Client: The tRNA-binding domain of methionine--tRNA ligase from Methanocorpusculum labreanum offers a hydrophobic patch bordered by lysines and an arginine. How does a 90-residue minibinder cover the greasy part while accommodating the charges?

The target is: DVAKLDLRVGRVVKAERVPKTTKLLRLQVDIGTEVRQIVSGIADVYTPEEMVDKKIIVVVNLKPAKFRGEESNGMLFAAGEEASLLVPLKDVPEGTKVH

The starting binder is: SKELEKEADKVLSDEFKAIFYAGKETMPPEEFEEMGSEFVRLGKLGFGSLEAAQRLLDEAEDDDEKYPEAADAFMKARALKLQLQLKAQQ

Co-folded model of the target and the binder:
């Protein structure tokens, strides 16, 4: 019995580099019902500035993890080793469920 | 392969094994062998459960030379778990 992933569109409302790391961003992501923090290893590819207001695909039903003391309550979905973020092609509201 | 399954049973937690075997039953064999092999490889490195992986990451927290590698391995293991989980749901 494998739990089904809960994938939602989220909007990045704030993004910052995690101090003392070179690859981690901490993102505040509005998933429609709440804003939650997600830590992701995408700083090599994306700047904090370009992430703000971006709508992305997030997994919202993961156990929390910690990176350098920063709690992460989700994960971004990306393609390939280059961490190309999956985004909705057409605009949809944050919180929209992915099927 | 049967050797891959033996290694998975050895190094993956019950939660991760459930995902591994769901992938085996739902994916094309060649795709499963590739993704499952990487999942097992990370399990051999200690990332065969989220709890063990978090412990390894916490142990590296004060070691600036080891932390980037530990964080990268943690994120890869989690990403691969999710990819297998997603594929198994198709």

Consultant: Each mutant is compared with the running best, initially that binder. Structures and binding outcomes are all computed, and none comes from measurement.

Client: Take Q54E. Binder Q54, in helix 4, lies against target K66 and hydrogen-bonds to its backbone.

Consultant: The mutant is predicted to bind worse, with no reliable placement on the target. Glutamate lacks glutamine's hydrogen-bond donor, which may matter more here than attraction to a lysine.

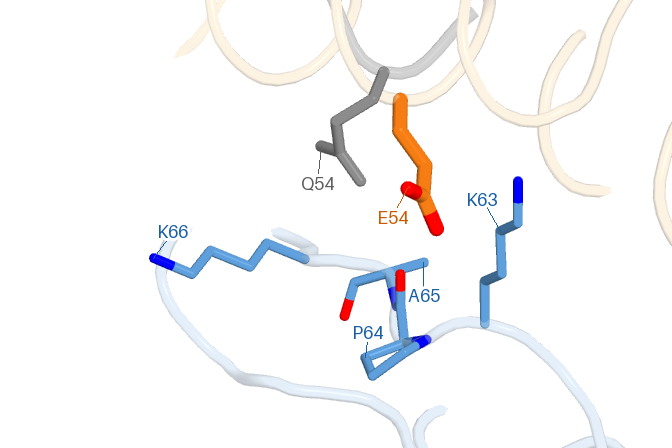
Q54E is overlaid on the earlier pose beside target K63 to K66, with the old side chain gray, the new orange and the target blue. Here and below, any dashes link polar atoms that lie close in one sampled model; the text counts only contacts that most of the models share.

Client: What about Q85L? In helix 5, binder Q85 touches target V2 and L5 and hydrogen-bonds to the backbone of A3.

Consultant: It is a poorer predicted binder, and its pose is uncertain. Leucine suits greasy neighbours, but its side chain cannot make that bond, which is the likely cost.

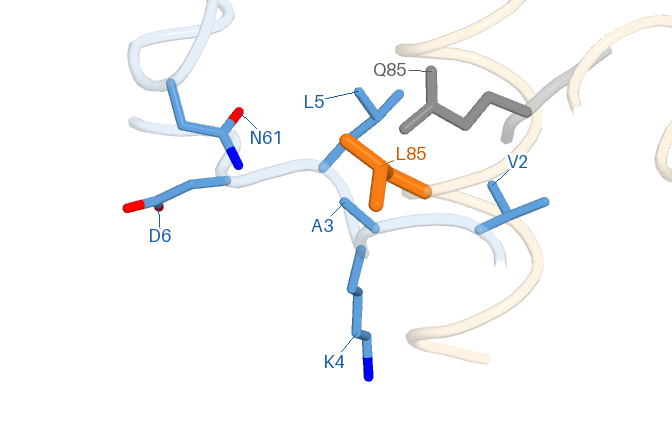
Q85L is overlaid on the earlier pose near target V2, A3 and L5.

Client: And I19M+F74Y? Binder I19, in helix 2, meets target V2, while F74, in helix 5, rests on target A65 and F67.

Consultant: This pair is predicted to bind worse. No dependable complex emerges, and I cannot separate the effect of the flexible methionine from that of the added hydroxyl.

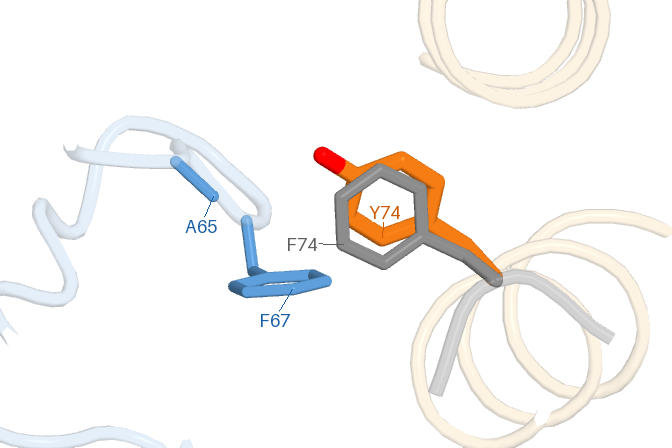
F74Y appears with target A65 and F67.

Client: F74Y+L82K combines that ring swap with one at binder L82, which sits in helix 5 against target L5, L62 and M75.

Consultant: The result is a poorer predicted binder with no clear pose. Burying lysine among hydrophobic residues is plausibly costly, though the tyrosine may contribute.

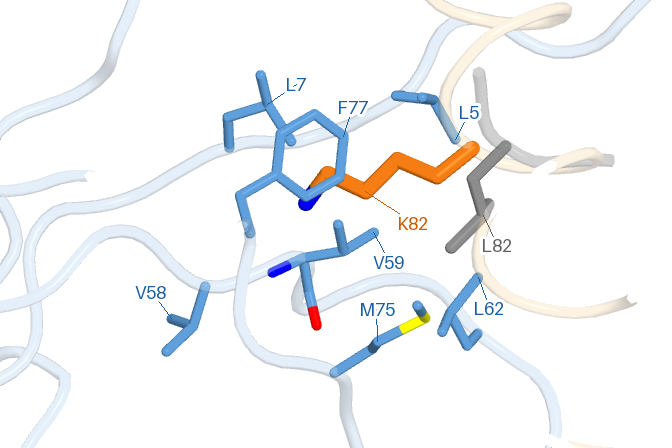
L82K is overlaid on the earlier pose among target L5, L62, M75 and F77.

Client: How does E61Q+F74V fare? Binder F74 covers target A65 and F67, and E61, in helix 4, touches target R68 and bonds to it through its own backbone.

Consultant: It is predicted to bind far worse and cannot be placed with confidence. It gives up both a negative charge near arginine and an aromatic ring, and either or both could matter.

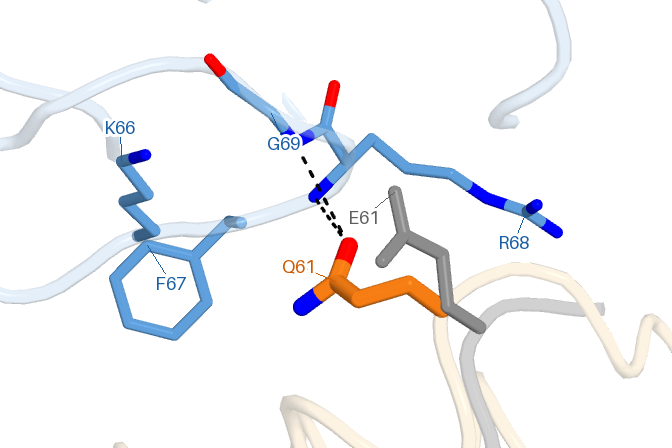
E61Q is shown beside target K66, F67 and R68.

Client: Consider A79I. Binder A79, in helix 5, only grazes target M75.

Consultant: That makes a far poorer predicted binder, without a trustworthy pose. There may be too little room for a larger, branched side chain.

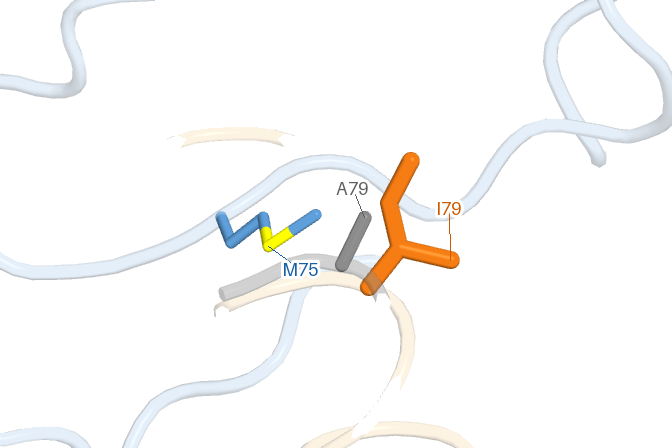
A79I is overlaid on the earlier pose next to target M75.

Client: What of P68D? Binder P68, in helix 5, has no consistent contact with the target.

Consultant: This mutant is predicted to bind better and becomes the running best. D68 touches target T21 and T22, hydrogen-bonding to both the side chain and backbone of T22. Binder E61 gains a salt bridge to target R68, and binder Y67 reaches target T21 and F67. Binder E51 loses its bridge to target K63, and binder M75 leaves target G41. Aspartate probably anchors the threonine loop through bonds that proline cannot offer.

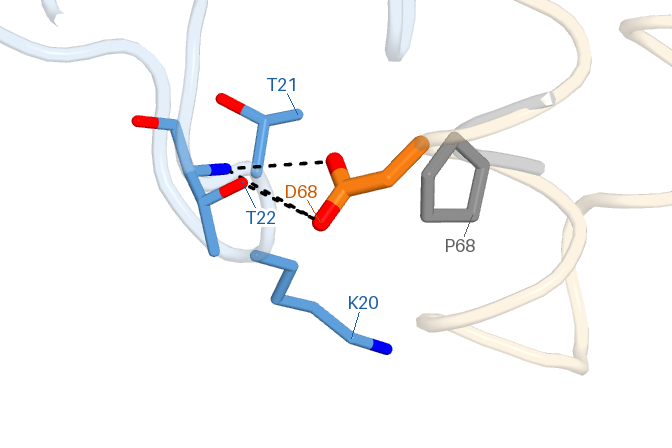
P68D appears with target K20, T21 and T22.

Client: With P68D carried forward, what does F74G do to a ring that lies on target A65 and F67?

Consultant: Predicted binding is about the same, and the swap is not kept. Glycine makes no lasting contact, while binder M75 picks up target L24. The ring seems dispensable in this background, so the earlier paired swaps do not prove it essential.

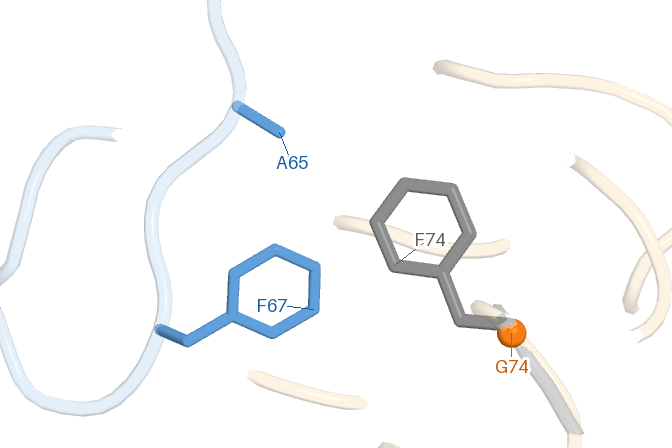
F74G is shown with target A65 and F67.

Client: And R78K? Binder R78, in helix 5, leans on target M75.

Consultant: It is predicted to bind worse. Lysine still touches that methionine. Binder D72 and M75 gain target K23 and L24 respectively, while binder L86 loses target L5. These contacts do not clearly explain the decline.

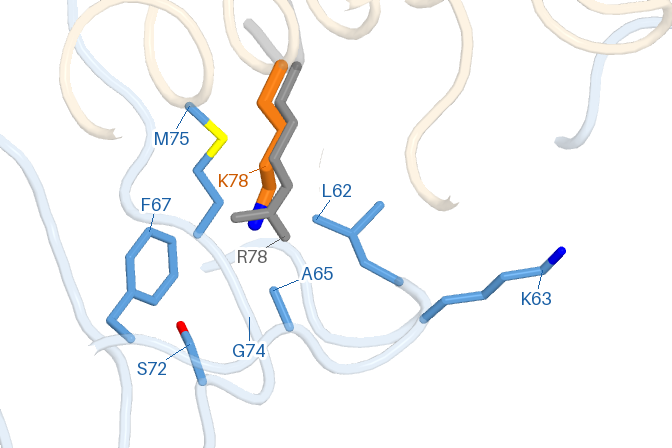
R78K appears near target L62, K63, A65 and M75.

Client: How about L57A? In helix 4, binder L57 presses against target F67.

Consultant: A far poorer predicted binder results, with no settled pose. Alanine is probably too short to cover the target's ring.

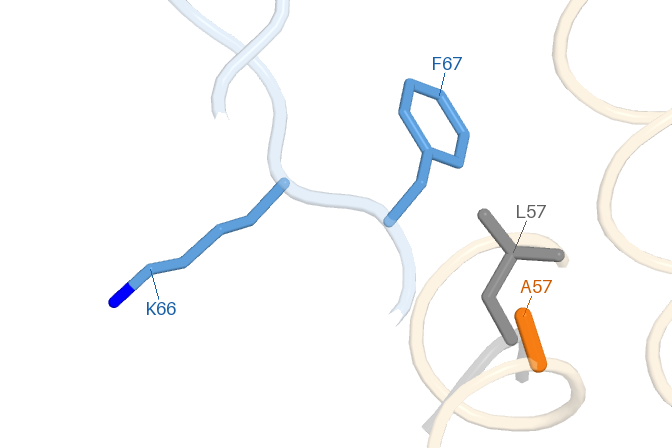
L57A is shown beside target K66 and F67.

Client: L50D changes a helix 4 leucine that rests against target K63. What happens?

Consultant: It is a better predicted binder, so L50D joins P68D in the running best. D50 only brushes K63, but binder E51 regains its salt bridge to that lysine. Binder A71 now meets target F67, and binder M75 meets target L24. A negative charge probably suits this positive border, even without a bridge of its own.

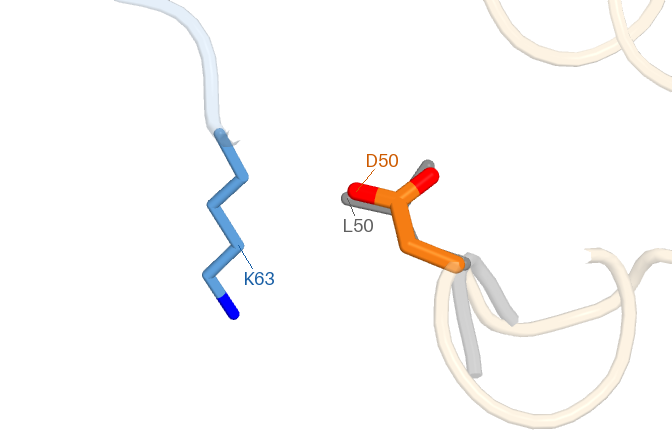
L50D appears next to target K63.

Client: What about M75V? The binder's own M75, in helix 5, reaches target L24, V39, S40 and F67.

Consultant: The mutant is predicted to bind far worse. Of those partners, valine keeps only F67. Binder D64 and D72 gain target K20 and K23 respectively, but binder K76 approaches the like-charged K23, and binder Q89 loses its bond to target L5's backbone. Methionine's reach appears necessary to fill this space.

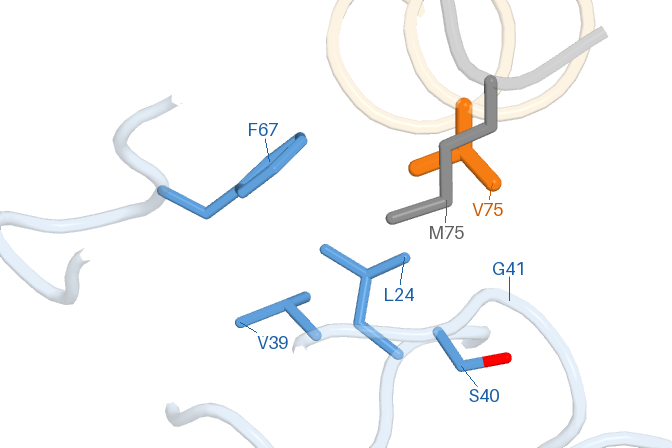
Binder M75V is shown among target L24, V39, S40, G41 and F67.

Client: Take Q54R+Y67Q. Binder Q54 bonds to target K66's backbone. Binder Y67, in helix 5, touches target T21, F67 and R68 and bonds to R68's backbone.

Consultant: Together they make a far poorer predicted binder. R54 bonds to the backbone of target P64 instead, and Q67 merely touches R68. Binder D68 gains a salt bridge to R68, but binder E61 loses its bridge and hydrogen bond there, and binder L57 leaves target F67. The grip around F67 and R68 seems to loosen, though neither swap can be singled out.

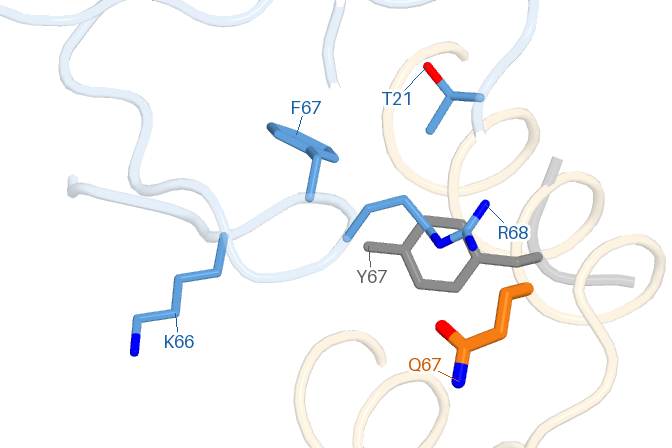
Y67Q appears with target T21, K66, F67 and R68.

Client: And Q89S? Near the end of helix 5, binder Q89 touches target K4 and bonds to L5's backbone.

Consultant: Predicted binding is essentially unchanged, and Q89 stays. Serine hardly reaches K4, suggesting that these peripheral contacts add little.

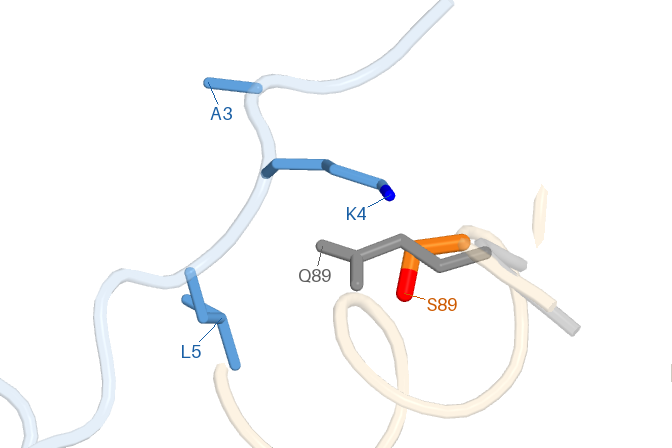
Q89S is shown beside target A3, K4 and L5.

Client: What does D50G+L82Q do? Binder D50 skims target K63, and binder L82 nestles against target L5, V59, L62 and M75.

Consultant: It is predicted to bind far worse. G50 has no stable contact and Q82 loses L5. The bridge from binder E51 to target K63 goes, as does binder A71's contact with target F67. Removing the charge and placing an amide in a greasy patch could both hurt.

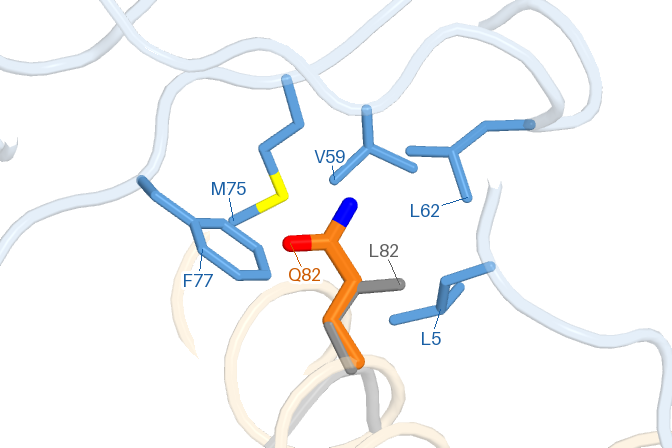
L82Q appears among target L5, V59, L62, M75 and F77.

Client: Consider I19V+L82V. Binder I19 touches target V2, and L82 occupies that same hydrophobic patch.

Consultant: This pair is predicted to bind better, and both swaps enter the running best. V19 keeps target V2, while V82 keeps target L5, L62 and M75 and trades V59 for F77. Binder R78 loses target M75, and binder Q89 its bond to target L5. Smaller hydrophobic side chains may seat more comfortably, but the credit cannot be divided.

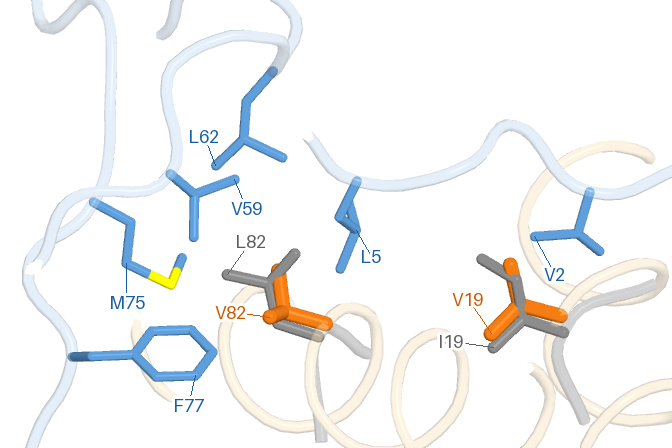
L82V and I19V are shown with target V2, L5, V59, L62, M75 and F77.

Client: How does Q54E+E61Q compare? Binder Q54 bonds to target K66's backbone, and binder E61's backbone bonds to target R68.

Consultant: It is predicted to bind about as well, leaving the running best in place. E54 only grazes target P64, A65 and K66, while Q61 keeps the backbone bond. Binder R78 gains target A65, and binder Q89 bonds to target L5's backbone again. Q54E alone is unfavorable in the starting binder, so the accumulated swaps or E61Q may cushion it here.

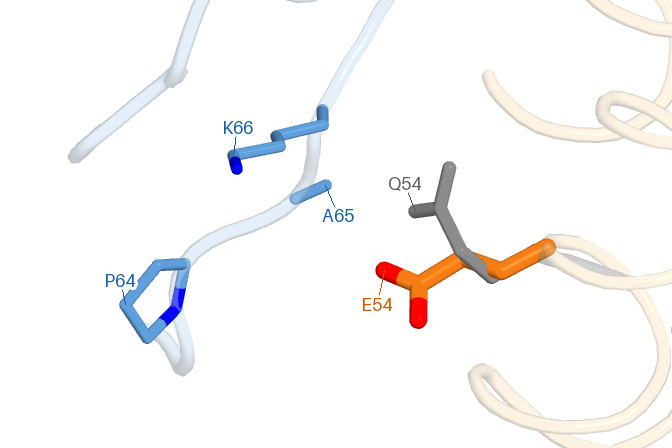
Q54E appears beside target P64, A65 and K66.

Client: Which design is best overall?

Consultant: I19V+L50D+P68D+L82V, which has a confidently modelled interface and is predicted to bind far better than the start.

Its sequence is: SKELEKEADKVLSDEFKAVFYAGKETMPPEEFEEMGSEFVRLGKLGFGSDEAAQRLLDEAEDDDEKYDEAADAFMKARALKVQLQLKAQQ

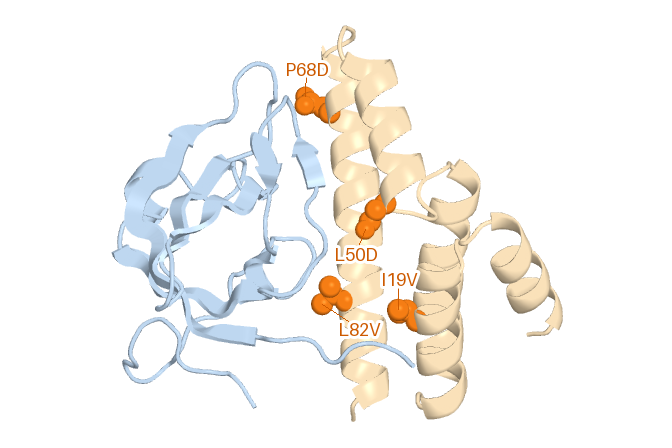
The whole final complex shows the target in pale blue and the binder in pale orange, with side chains that differ from the start as orange spheres.

Client: So what does this target want from a binder?

Consultant: The predictions favor a closely fitted hydrophobic centre: leucine at binder position 57 against target F67, a long methionine at 75 reaching target L24, V39 and S40, and a small residue at 79. Valine at 82 suits the patch around target L62 and F77, at least alongside valine at 19.

Around that centre, they favor aspartate at binder 68 to bond with target T22, aspartate at 50 near target K63, and arginine over lysine at 78. Binder Q85, and less certainly Q54 and Y67, supply useful hydrogen bonds to the target's backbone. Binder positions 74 and 89 appear tolerant of trimming in designs carrying D68. The predictions argue against shortening 57 or 75, enlarging 79, making 85 hydrophobic and, on the evidence of paired swaps only, putting a polar or charged side chain at 82.